The starting design is a nanobody modelled against the archaeal cell division protein ZapA.

Target sequence: MEIQIKMVSAASEVFNYKKKNPIAIHEEIFQHVSDHIKEQRIRDGHIKLAMIAAAGKAFEIANKNPDLSEKEQLKQFVDHIPEILASIEED

Starting nanobody: QVQLVESGGGSVQAGGSLRLSCAASGYTDDIFWMAWFRQAPGKGDERVAVIIPLVGYTNYADSVKGRFTISQDNAKNTVYLQMNSLKPEDTALYYCASTSRKGPLDEPDNWGQGTQVTVSS

Structure prediction before any mutation:
Amino acid sequence: MEIQIKMVSAASEVFNYKKKNPIAIHEEIFQHVSDHIKEQRIRDGHIKLAMIAAAGKAFEIANKNPDLSEKEQLKQFVDHIPEILASIEED
Amino acid sequence: QVQLVESGGGSVQAGGSLRLSCAASGYTDDIFWMAWFRQAPGKGDERVAVIIPLVGYTNYADSVKGRFTISQDNAKNTVYLQMNSLKPEDTALYYCASTSRKGPLDEPDNWGQGTQVTVSS
């Protein structure tokens, strides 16, 4: 339950940051999400990994769909949650 | 600031249904998630359902899965909890809660006063 909410939060931070900073690069996006993780006081390594993976997928979606609203980008993002969770459990 | 007002509580026989409402007012554009919590006598709080209004993501506690449904009004200022197949162990004070986009994700930063649900055998 909680991990998915935190993943959506991380994705939302990416979409909002990218809208305000259209030329943002990988490093800026991941620094922003890292700061968000710290602000939320997230200590669990598995949850941090999920949020970082969510940020990567969100950045990919934003780059492919720059004209979509945050709501539309987030709806695409949530479809990937099972795939992301499966990928981090294999490692 | 966000104000949350619950309604729809009451008494019902086991097997019955109730529908709770939570009306939000104030700075509602800042809401990230909304949830229904319950507190039974002598027990801690339990989050029974959560919704992220922007995307419609929902999730449920195992204890209510399949029986309770959280939903929202199209205007996104009101969320509902449809409670079906009620059991005596569902007896509790039910309250609505929310957190803002910049608030804590693990606990609410706003809550209502609650509405009592009593389920008789």

The nanobody sits on a mostly helical site. Its CDR1 residue Phe32 and CDR2 residues Val50 and Ile52 cover the target's Ile5, Val8 and Ser9, while the rest of CDR2 reaches Gln4, Lys71 and Leu74. CDR3 spans the target's Lys6, Ser9, Ser12, Gln40 and Glu70, and framework Arg47 pairs with the target's Glu2.

Every structure and binding outcome here comes from prediction, not measurement. Numbering is sequential along each chain, with no antibody scheme applied. Each round mutates the nanobody that is best so far, called the incumbent.

## Round 1: Y57L+L105Y

What happens if Tyr57, against the target's Gln4, and Leu105, against its Lys6, Ser9 and Gln40, trade side chains? The predicted effect is negative. Leu57 only grazes the target. Tyr105 reaches the target's His36 and hydrogen-bonds to Glu13, but leaves Lys6. Lost packing at either position could outweigh the new bond.

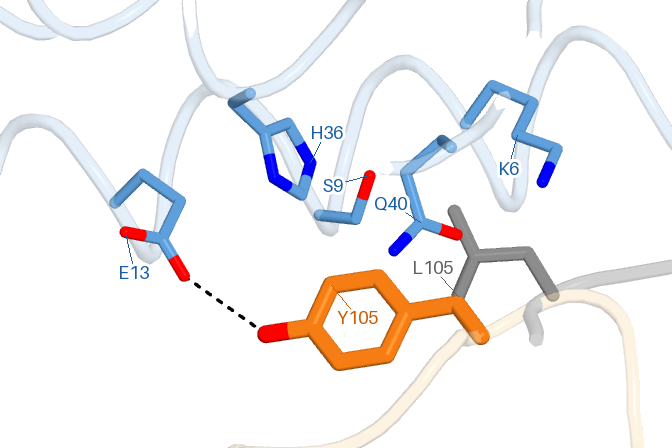
L105Y near the target's Lys6, Ser9, Glu13, His36 and Gln40, with the old side chain gray, the new orange and target residues blue. Here and below, any dashes link polar atoms that lie close in one sampled model; only those that persist from model to model count as bonds in the text.

## Round 2: F32S+R101D

Phe32 covers the target's Val8 and Ser9, and Arg101 bonds to its Ser12 and Glu70. How do serine and aspartate compare? Computed binding goes down sharply, with no dependable placement of the nanobody. Both removing a hydrophobic ring and putting negative charge near Glu70 are plausible causes.

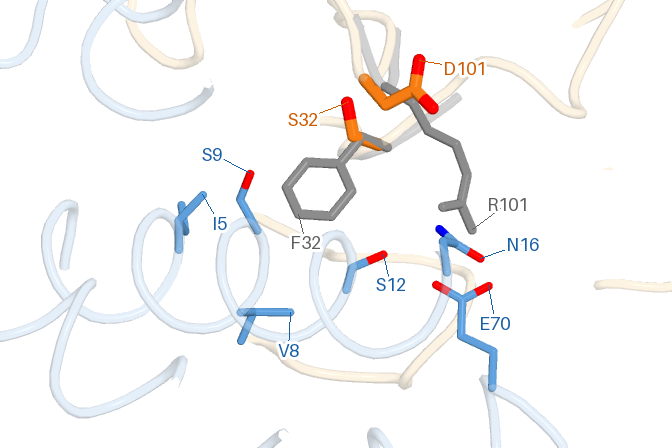
F32S+R101D laid onto the earlier pose, near the target's Val8, Ser9, Ser12 and Glu70.

## Round 3: Y57F

Does Tyr57 need its hydroxyl to sit against the target's Gln4? The prediction is essentially unchanged, and the starting design remains the incumbent. Phenylalanine keeps the same contact, suggesting that the ring is sufficient.

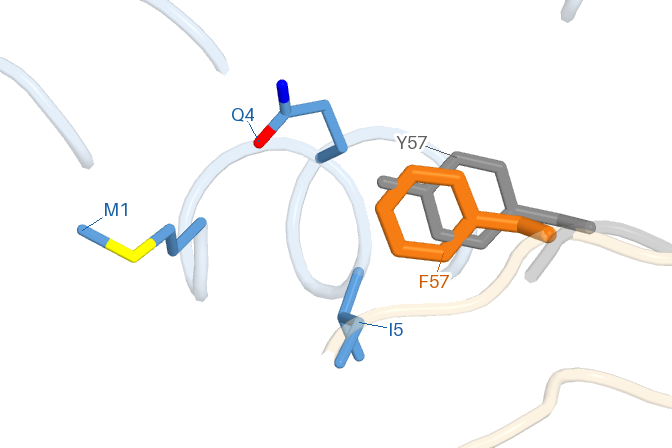
Y57F beside the target's Met1, Gln4 and Ile5.

## Round 4: L54N+L105D

Leu54 rests against the target's Lys71, and Leu105 against its Lys6, Ser9 and Gln40. Can polar residues stand in? The variant comes out far behind in the prediction, and its pose is uncertain. Lysine has a hydrocarbon stem beneath its charge, which these leucines may cover better than short polar groups can.

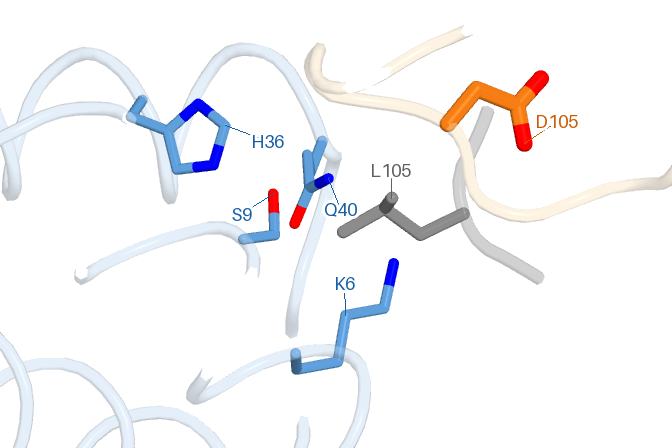
L105D among the target's Lys6, Ser9, His36 and Gln40.

## Round 5: P104L

What does leucine do in place of Pro104, which just brushes the target's Gln40? Computed binding goes up, and this becomes the incumbent. Leu104 lies against Gln40, while the nanobody's Tyr57 gains contact with the target's Val78 and Ile81. The longer side chain probably helps, and releasing proline's backbone constraint may let the whole nanobody settle differently.

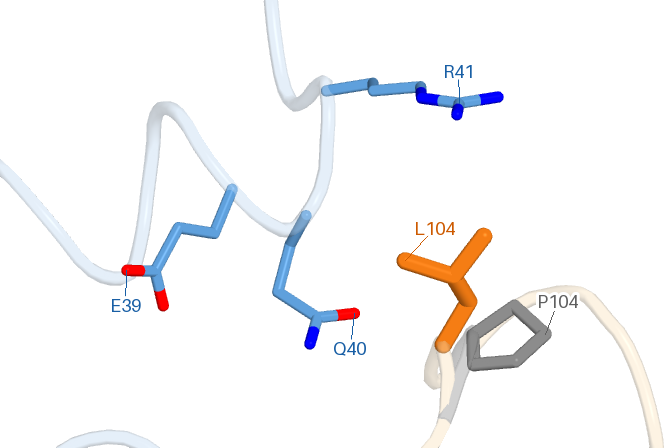
P104L beside the target's Glu39, Gln40 and Arg41.

## Round 6: D106E

Asp106 forms a salt bridge with the target's Lys6. Is glutamate equivalent? The predicted effect is strongly negative, and no reliable pose emerges. The charge is the same, so length or flexibility may matter, but there are no trustworthy contacts to explain the drop.

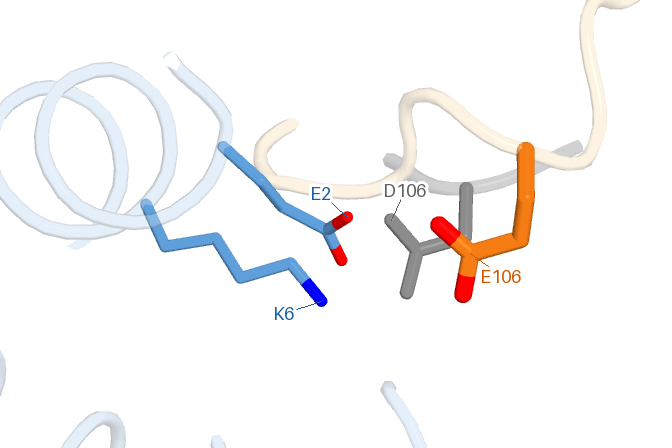
D106E near the target's Glu2 and Lys6.

## Round 7: L105F

How does phenylalanine fare where Leu105 meets the target's Lys6, Ser9 and Gln40? It comes out behind in the prediction. The backbone hydrogen bond to Gln40 survives, as do the Lys6 and Ser9 contacts, but packing against Gln40 is lost. A flat ring seems to fit less well than leucine.

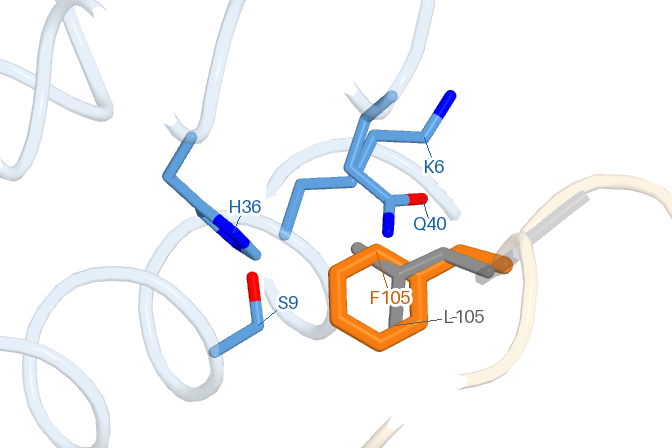
L105F among the target's Lys6, Ser9, His36 and Gln40.

## Round 8: G103K+L105H

Gly103 and Leu105 both hydrogen-bond to the target's Gln40 through their backbones. What if they become lysine and histidine? Computed binding goes down steeply, leaving the pose unresolved. The loop may need glycine's flexibility, leucine's nonpolar surface, or both.

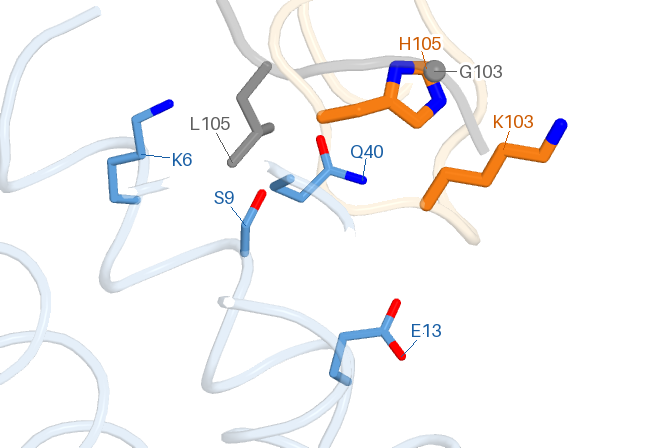
G103K+L105H near the target's Lys6, Ser9, Glu13 and Gln40.

## Round 9: V55I+Y57F

In the incumbent, Val55 touches the target's Leu74 and Lys75, and Tyr57 its Gln4, Ile5, Val78 and Ile81. What comes of making both more hydrophobic? The predicted effect is positive, and both mutations join P104L in the incumbent. Ile55 extends to the target's Lys71, while Phe57 retains the tyrosine's contacts. Isoleucine's extra carbon is a plausible source of the gain, though it is not tested alone.

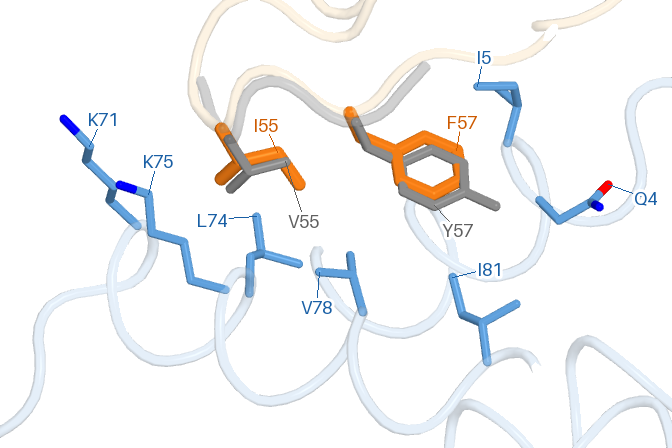
V55I+Y57F against the target's Gln4, Ile5, Lys71, Leu74, Lys75, Val78 and Ile81.

## Round 10: F32L+L104P

What follows if Phe32, on the target's Val8 and Ser9, becomes leucine while Leu104, on Gln40, reverts to proline? The variant falls far behind in the prediction. Leu32 trades Ser9 for the target's Ile5, Pro104 hardly reaches Gln40, and CDR2 contacts reshuffle. The reversion undoes an earlier gain, so the loss cannot be assigned to Leu32 alone.

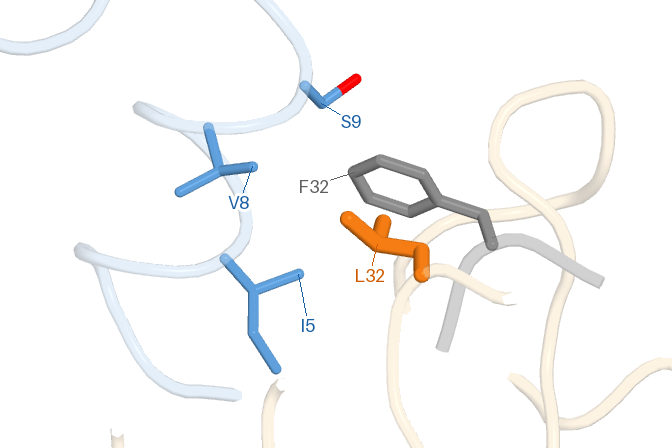
F32L beside the target's Ile5, Val8 and Ser9.

## Round 11: I55W

Ile55 lies along the target's Lys71, Leu74 and Lys75. How does tryptophan do there? Computed binding goes down a long way, and the nanobody cannot be placed with confidence. This helix surface probably accommodates a compact branched side chain more easily than a rigid double ring.

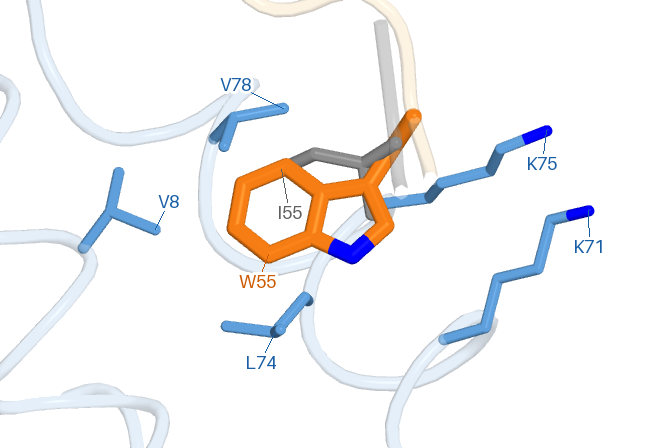
I55W laid onto the earlier pose, near the target's Val8, Lys71, Leu74, Lys75 and Val78.

## Round 12: L105I+D106E

Leu105 contacts the target's Lys6, Ser9 and Gln40, and Asp106 pairs with Lys6. Can close relatives replace both? The predicted effect is negative. Yet Ile105 keeps leucine's contacts and Glu106 keeps the salt bridge, so the contacts do not explain the loss. Glutamate evidently can reach Lys6, which its earlier round could not show.

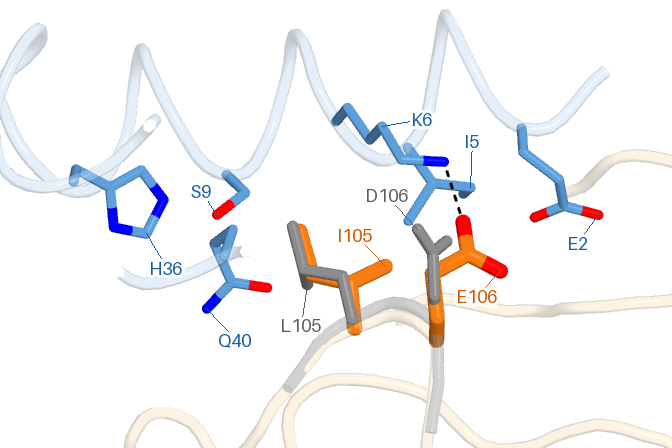
L105I+D106E near the target's Lys6, Ser9, His36 and Gln40.

## Round 13: F32T+D106S

What do small hydroxyl-bearing residues offer in place of Phe32, on the target's Val8 and Ser9, and Asp106, paired with its Lys6? They come out far behind in the prediction, without a credible pose. An aromatic ring and a charge pair disappear together, and either could be responsible.

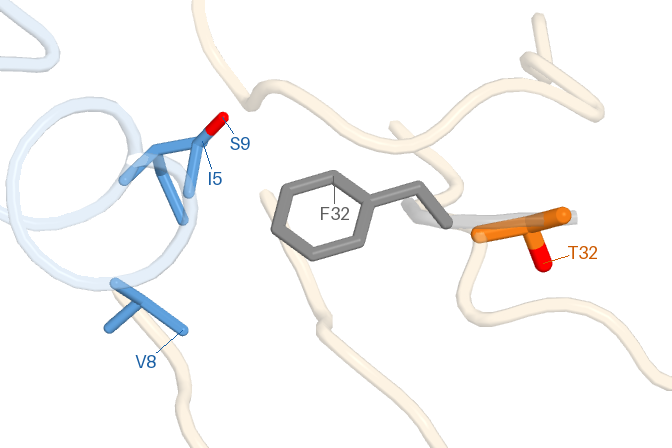
F32T laid onto the earlier pose, beside the target's Ile5, Val8 and Ser9.

## Round 14: L105H+E107D

Leu105 sits against the target's Lys6, Ser9 and Gln40, while Glu107 skims its Arg41. What do histidine and aspartate change? Computed binding goes down heavily. His105 retains only a faint touch on Gln40, and Asp107 has no consistent partner. More contact is lost at 105, making it the likelier cause, although the pair is not separated.

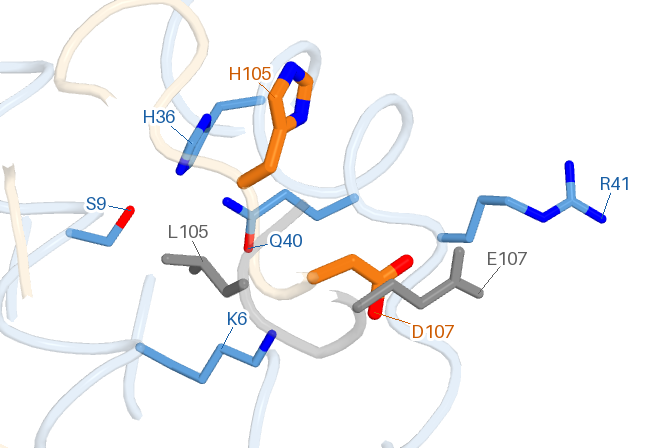
L105H+E107D near the target's Lys6, Ser9, His36, Gln40 and Arg41.

## Round 15: R101F+E107D

Arg101 hydrogen-bonds to the target's Ser12 and forms a salt bridge with Glu70, while Glu107 lightly touches its Arg41. How do phenylalanine and aspartate perform? The predicted effect is large and negative. Phe101 merely grazes Ser12, and Asp107 again makes no lasting contact. Losing arginine's polar bonds is a likely reason, but E107D may contribute.

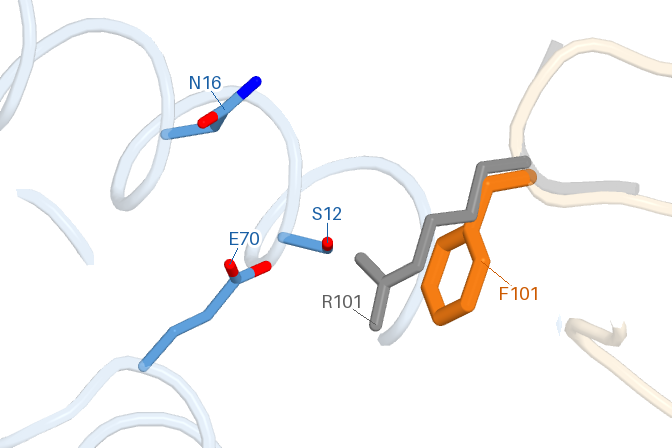
R101F near the target's Ser12, Asn16 and Glu70.

## Round 16: F32Y

What does an added hydroxyl do to Phe32, which covers the target's Val8 and Ser9? Tyrosine comes out far behind in the prediction. It hydrogen-bonds to the Ser9 backbone but leaves Val8, and the nanobody's Ile52 and Phe57 both lose the target's Ile5. The new bond apparently comes at the expense of the surrounding hydrophobic fit.

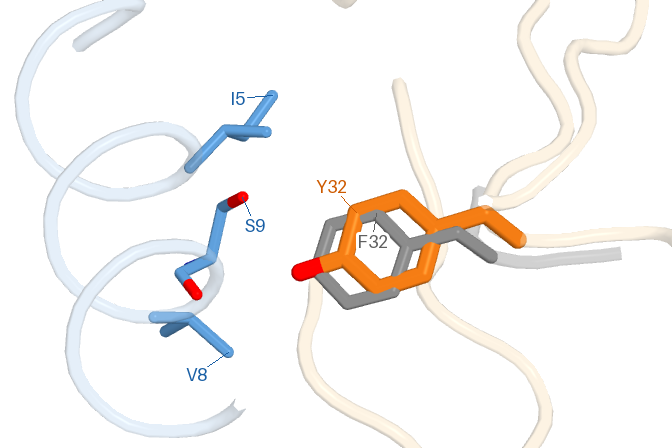
F32Y beside the target's Ile5, Val8 and Ser9.

## Round 17: R101K+L105Y

Can lysine take over Arg101's bonds to the target's Ser12 and Glu70, while tyrosine replaces Leu105 against its Lys6, Ser9 and Gln40? Computed binding goes down markedly. Lys101 finds no stable partner, suggesting that charge alone cannot replace arginine's reach and hydrogen bonding. Tyr105 keeps Ser9 and the backbone bond to Gln40 but loses its other packing, so both may contribute.

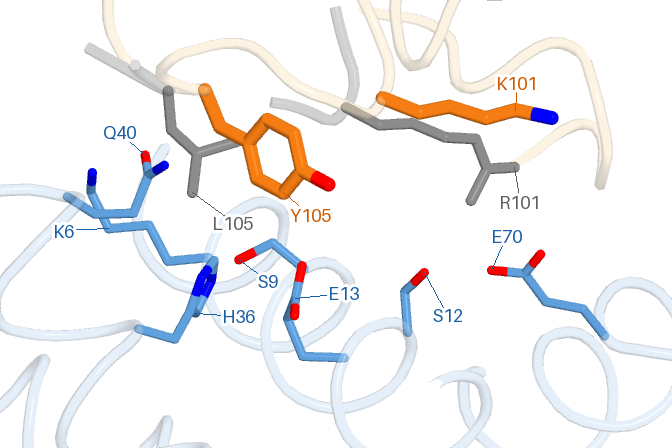
R101K+L105Y near the target's Lys6, Ser9, Ser12, Gln40 and Glu70.

## What the target favors

The best design carries V55I+Y57F+P104L. It comes out far ahead of the start in the prediction, with a moderately confident modelled interface.

Final nanobody: QVQLVESGGGSVQAGGSLRLSCAASGYTDDIFWMAWFRQAPGKGDERVAVIIPLIGFTNYADSVKGRFTISQDNAKNTVYLQMNSLKPEDTALYYCASTSRKGLLDEPDNWGQGTQVTVSS

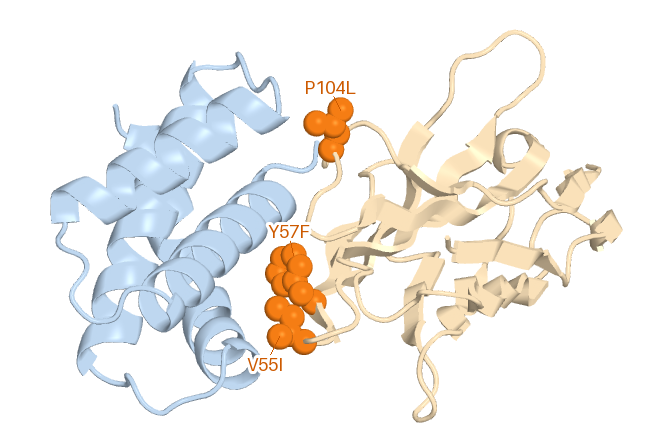
The final complex, with the target pale blue, the nanobody pale orange and the side chains changed from the start as orange spheres.

The predictions favor a close nonpolar fit over the target's Ile5, Val8, Leu74, Val78 and Ile81 and the neighboring lysines. On the nanobody, that means phenylalanine at 32, Val50, Ile52 and Leu54 alongside it, a compact branched residue such as isoleucine at 55, and a ring at 57, where the hydroxyl appears dispensable.

In CDR3, they favor leucines at 104 and 105 against the target's Gln40, with backbone hydrogen bonds from Gly103 and Leu105. Arg101 serves the target's Ser12 and Glu70, and Asp106 its Lys6. Support for Leu54, Arg101 and Gly103 is less direct because they change only in paired mutations, and Val50 and Ile52 are never varied.

The predictions argue against tyrosine at 32, tryptophan at 55, proline at 104, aromatic or polar residues at 105, and glutamate at 106. Even chemically similar replacements can lower computed binding here, and a new hydrogen bond does not appear to repay the packing it displaces.